# Interface substitutions in a minibinder against a Janthinobacterium DUF4262 protein

The starting design was an 85-residue minibinder against a DUF4262 domain-containing protein from Janthinobacterium. All structures and effects on binding were computed, not measured.

Target sequence: MVRQAGEDASEQKVIDDIATHGWHCVHISGDEEGPGYSFTIGVYHSFGLPDFLIMGLPQATAHQILDVALDAARSGAITDFTCTTDALLKGHPCAFVRVPEAQYRDYVGYARWYYQGNDFTLQQIVWPSRDGHFPWDAEAGEAYVASQPLLGPAPRLA

Starting binder sequence: MGEYAEATPRELVKLLEEAVERGDSYEAILLLERVEKILHEAGGNLTEEERALREVKERHFPPSPNAHIIYRNAEEGEISYKKYQ

The binder's strand, Ala67 to Ile70, paired with the target backbone from Cys25 to Ser29. Its helix 2 lay across target Pro58 and placed binder Tyr26 against target His92, Ser129 and Arg130. Binder Phe61 rested on target Ala60, while the C-terminal tail brought binder Tyr84 against target Glu11, Gly109, Tyr110 and Trp113. All substitutions below were made in the binder.

## The strand and the loops

The first variant changed His68 to Thr. The histidine had hydrogen-bonded to target Ser10 and His24 and packed against His24 and Tyr110. With this substitution, the binder was predicted to bind more strongly than the starting design, and Thr68 was carried forward. Threonine kept the backbone pairing and the His24 contacts but lost Ser10 and Tyr110. Its β-branched side chain favors strands, which may have contributed.

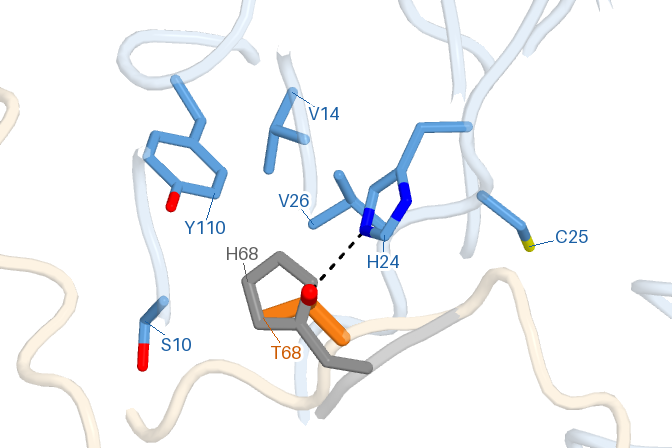
His68 to Thr near target Ser10, His24 and Tyr110, with the old side chain gray, the new one orange and target residues blue. Here and below, any dashes link polar atoms that lie close in one sampled model; only those that persist from model to model count as bonds in the text.

Tyr4, a loop residue with no stable target contact, was changed to Asn. Predicted engagement of the target waned, and Tyr4 was retained. Asn4 made no stable contact either, but binder Glu3 lost its salt bridge to target Arg130, suggesting an indirect effect.

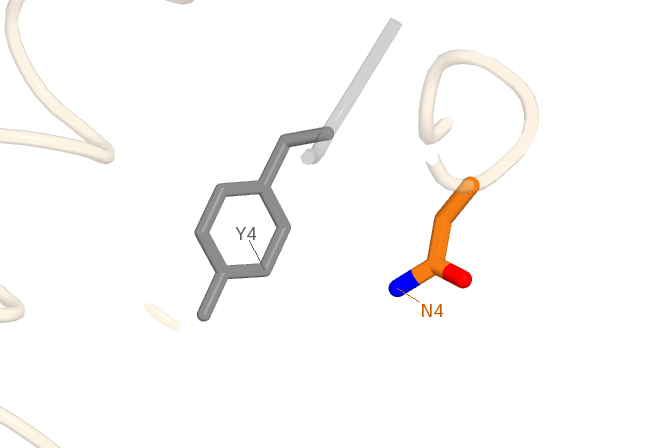
Tyr4 to Asn, with the old binder laid onto the new pose and no target residue close enough to draw.

The next variant combined Ser64 to Phe, Thr68 to His and Tyr81 to Phe. The old side chains had hydrogen-bonded to target His63, His24, and Tyr37 and Asp106, respectively. Set against the best design so far, it was modelled as an equivalent binder and was not adopted. Phe64 lay against target His63 and Gln64, His68 regained target Tyr110, and Phe81 kept only target Ile28. Gains and losses may have cancelled.

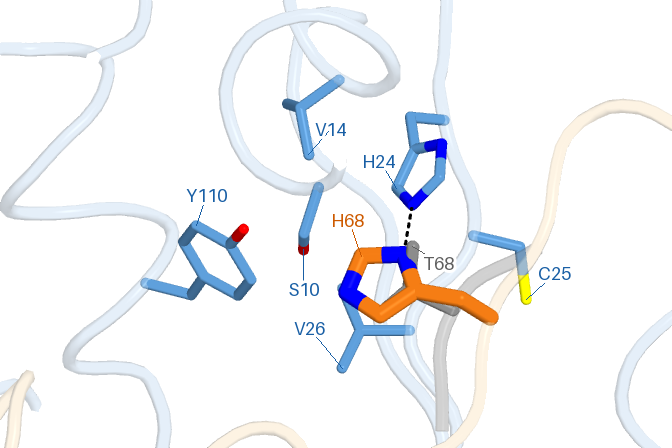
Thr68 to His near target Ser10, His24 and Tyr110.

## Helix 2 and other contact sites

Tyr26 to Phe, Ala67 to Val and Tyr81 to Phe were introduced together. Tyr26 had hydrogen-bonded to the target backbone at Pro128 and Arg130, Ala67 had touched target Cys25, and Tyr81 had contacted target Ile28, Tyr37 and Asp106. So edited, the binder was expected to bind more strongly, and all three substitutions were kept. Phe26 packed broadly against target His92 and Trp127 through Arg130, Val67 only grazed the target, and Phe81 retained target Ile28. Better ring packing at position 26 may have helped, although no substitution was isolated.

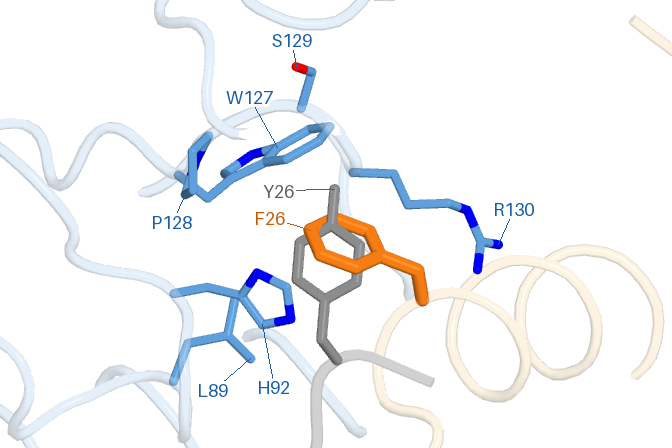
Tyr26 to Phe near target His92 and Trp127 through Arg130.

Leu30, in marginal contact with target Arg130, was changed to Met. Computed engagement weakened, and Leu30 stayed. Methionine was equally peripheral, while binder Phe26 lost target Pro128 and binder Lys83 lost target Glu7. The more flexible side chain may have unsettled nearby packing.

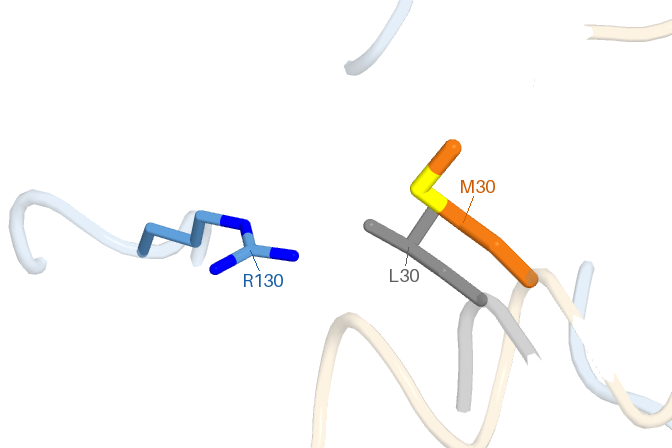
Leu30 to Met near target Arg130.

Another variant combined Glu36 to Ile, Lys57 to Phe and Asn66 to Asp. Glu36 had hydrogen-bonded to the target backbone at Gln59 and Ala60, Lys57 had brushed target Ala60, and Asn66 had bonded to target Trp23, His24, Cys25 and His63. Compared with the best design so far, this was a far weaker predicted binder and was discarded. Ile36 and Phe57 both met target Pro58, but the hydrogen bonds at positions 36 and 66 vanished. Nonpolar contact probably could not replace them, though the individual effects were unresolved.

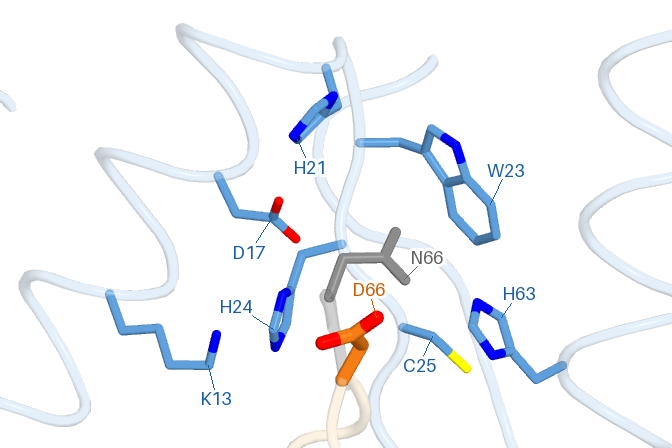
Asn66 to Asp near target Asp17, Trp23, His24, Cys25 and His63.

Phe26, seated against target His92 and Trp127 through Arg130, was changed to Asp. The edited binder was predicted to bind far less strongly, so Phe26 remained. Aspartate scarcely reached His92 and Arg130, and binder Asp24 and Glu27 lost their salt bridges to that arginine. A short, charged side chain apparently could not replace the ring, even beside a positive charge.

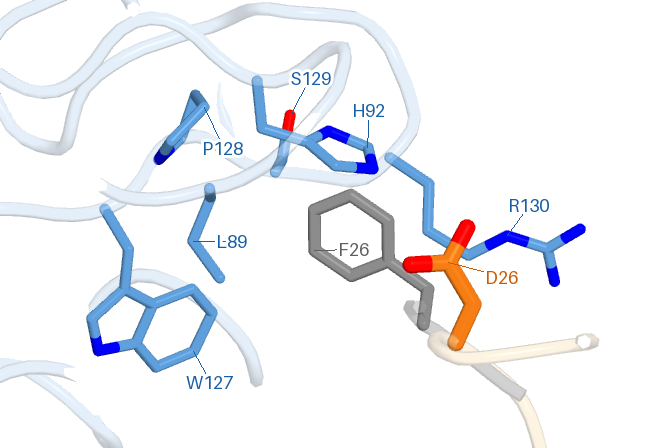
Phe26 to Asp near target His92, Trp127 and Arg130.

Phe26 to His was then combined with Phe81 to Glu and Gln85 to Lys. Phe26 had occupied the same site, Phe81 had touched target Ile28, and the Gln85 backbone had bonded to target Arg105. Modelled engagement persisted essentially unchanged, and the variant was set aside. His26 preserved much of the packing and hydrogen-bonded to the target backbone from Pro128 to Arg130, suggesting that a polar ring could serve. Glu81 made only glancing contacts, and Lys85 bonded to the backbone of target Asp106.

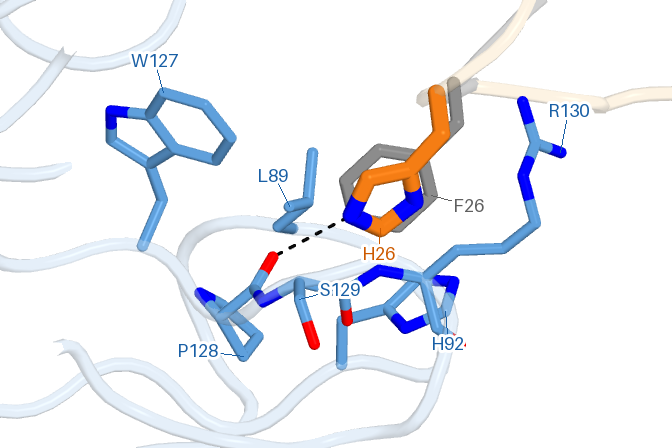
Phe26 to His near target His92, Pro128, Ser129 and Arg130.

## The tail and the aromatic contacts

Gln85, with its backbone bond to target Arg105, was changed to Asp. Set against the best design so far, the variant was an equivalent predicted binder and was not kept. Asp85 formed a salt bridge with that arginine, perhaps offset by the loss of those between binder Lys83 and target Glu7 and Glu11.

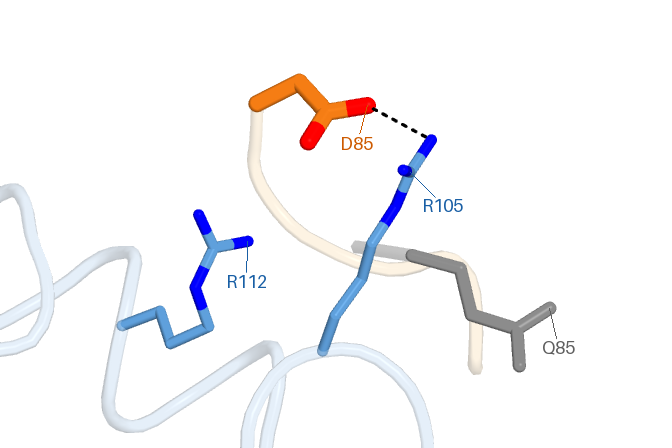
Gln85 to Asp near target Arg105 and Arg112, with the old binder laid onto the new pose.

Phe26 to Leu, Leu32 to Glu and Tyr84 to Arg altered residues that had packed around target His92, Pro58 and Trp113, respectively. With these substitutions, the binder was expected to bind far less strongly, and none was retained. It could not be placed reliably on the target, so its contacts were unknown. Removing two rings and adding charge at packing sites may have weakened several regions at once.

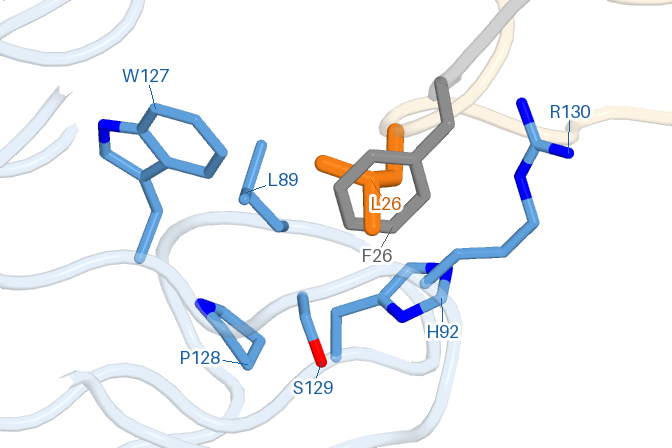
Phe26 to Leu near target His92, Trp127 and Arg130.

Ile69 to Leu, Lys83 to Pro and Tyr84 to Phe followed. Ile69 had touched target His27 and Gln59, Lys83 had paired with target Glu7 and Glu11, and Tyr84 had hydrogen-bonded to Glu11. Predicted engagement held about steady, and the variant was not adopted. Leu69 kept the same partners and Phe84 stayed against target Gly109, Tyr110 and Trp113, but the glutamate contacts disappeared. Those polar interactions therefore seemed dispensable in this combination.

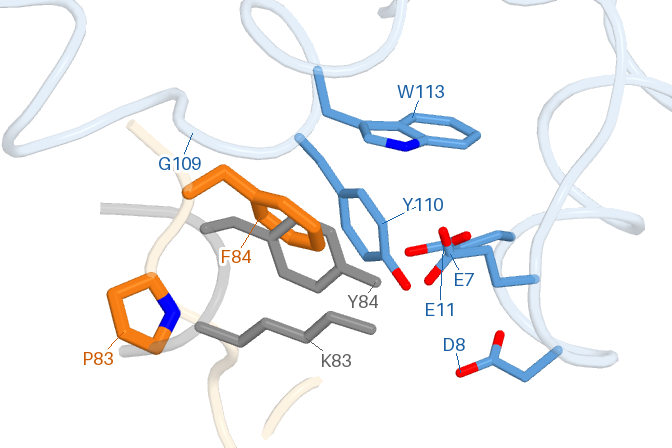
Tyr84 to Phe and Lys83 to Pro near target Glu7, Glu11, Tyr110 and Trp113.

Phe61, which lay against target Ala60 and Gln64, was changed to Gln. Relative to the best design so far, the variant was computed to be a far weaker binder and was dropped. Glutamine kept both contacts and added hydrogen bonds to target Thr61 and Gln64, but binder Ile29 lost target Leu57 and Pro58. The ring may have supported neighboring hydrophobic packing in a way that hydrogen bonds could not.

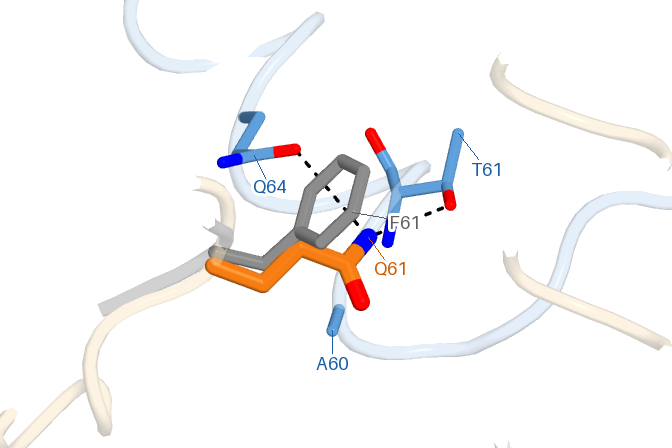
Phe61 to Gln near target Ala60, Thr61 and Gln64.

## The N-terminal helices and loop

Ala28, in helix 2 and without a stable target contact, was changed to Ile. The resulting binder was predicted to bind more strongly and became the best design so far. The isoleucine also made no stable contact, so the interface did not explain the gain. Improved packing within the binder was one possibility.

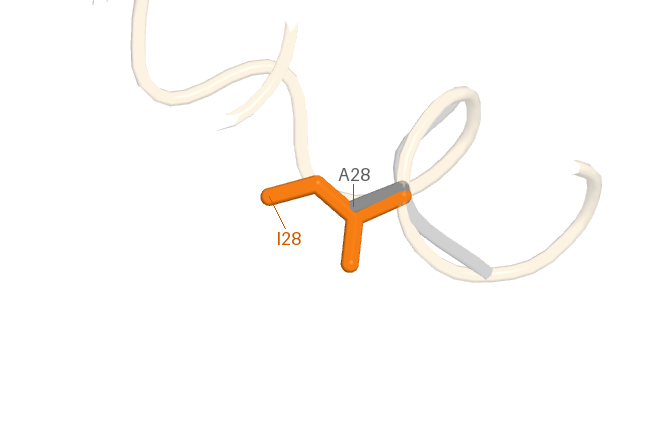
Ala28 to Ile, with no target residue close enough to draw.

Glu33, which rested on target Pro58, was changed to Asp. Computed engagement remained much the same, and Glu33 was kept. The shorter side chain hardly reached the proline, suggesting that this contact contributed little.

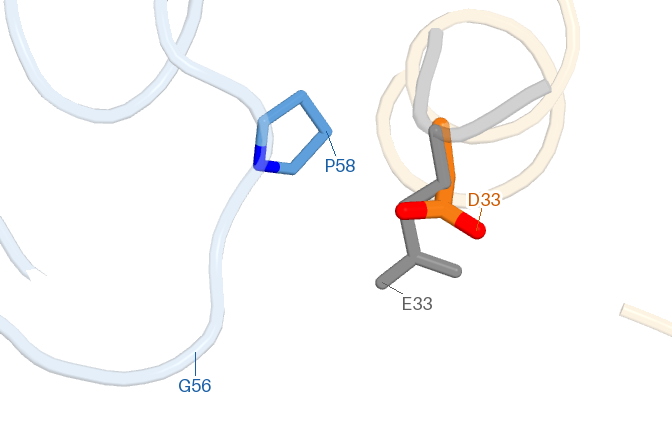
Glu33 to Asp near target Gly56 and Pro58.

Glu6 to Asn altered a loop position with no persistent target contact. Set against the best design so far, the variant was an equivalent predicted binder and was not retained. Asn6 likewise stayed off the interface, which probably explained the tolerance.

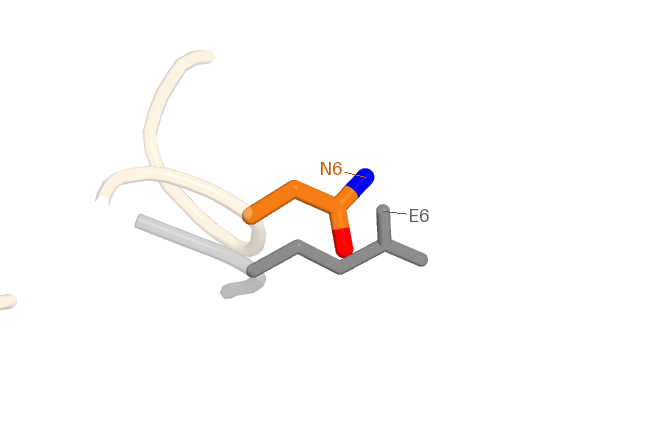
Glu6 to Asn, with no target residue close enough to draw.

Arg10, in helix 1 and also clear of the target, was changed to Ala. So edited, the binder was expected to bind about as strongly, and Arg10 stayed. Alanine gained no contact, and the charge appeared unimportant to the interface.

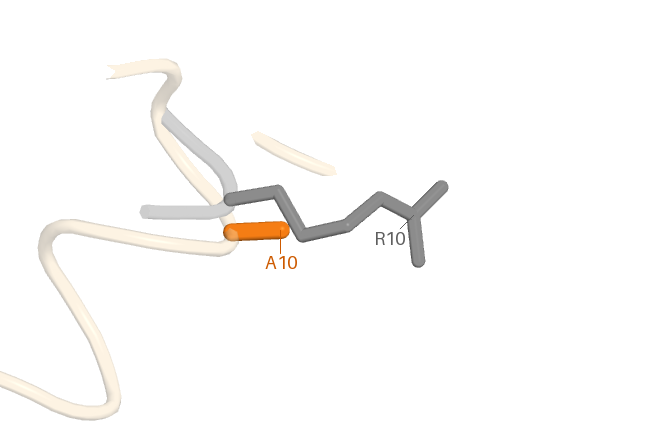
Arg10 to Ala, with no target residue close enough to draw.

Ser25, which grazed target Leu89, was changed to Ala. Modelled engagement was essentially unchanged, and Ser25 remained. Alanine lost that marginal contact, apparently at little cost.

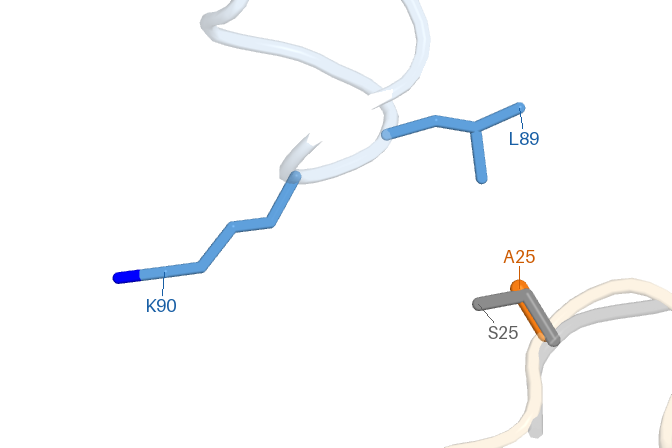
Ser25 to Ala near target Leu89 and Lys90.

## The whole interface

The best design overall carried Tyr26 to Phe, Ala28 to Ile, Ala67 to Val, His68 to Thr and Tyr81 to Phe. It was predicted to bind far more strongly than the starting design, with a confidently modelled interface.

Final binder sequence: MGEYAEATPRELVKLLEEAVERGDSFEIILLLERVEKILHEAGGNLTEEERALREVKERHFPPSPNVTIIYRNAEEGEISFKKYQ

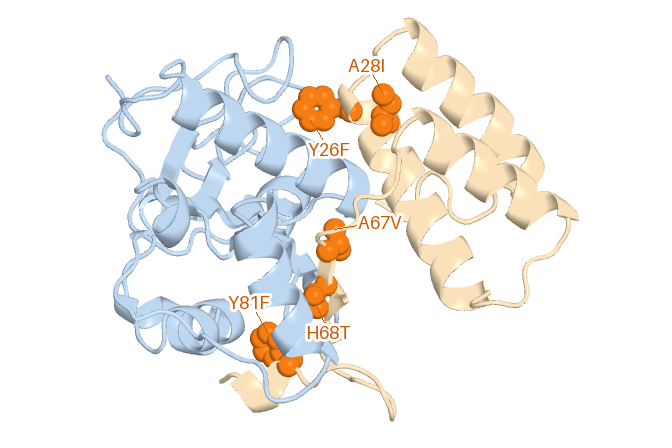
The final complex, with the target pale blue, the binder pale orange and side chains that differ from the start as orange spheres.

The predictions favored a binder strand paired with target Cys25 to Ser29, with Thr at position 68 and aliphatic residues at 69 and 70. They also favored a ring at binder position 26 against target His92 and Trp127 through Arg130, and Phe at 61 against target Ala60 and Gln64. Ile at 28, Leu at 30 and Tyr at 4 were preferred despite little direct contact.

Combined substitutions gave less certain support for hydrogen-bonding Glu36 and Asn66, nonpolar Leu32 against target Pro58, and an aromatic residue at 84 against target Tyr110 and Trp113. The tail's salt bridges appeared replaceable. The predictions argued most clearly against a short acidic residue at binder position 26 and against trading the ring at 61 for a polar amide, even one that added hydrogen bonds.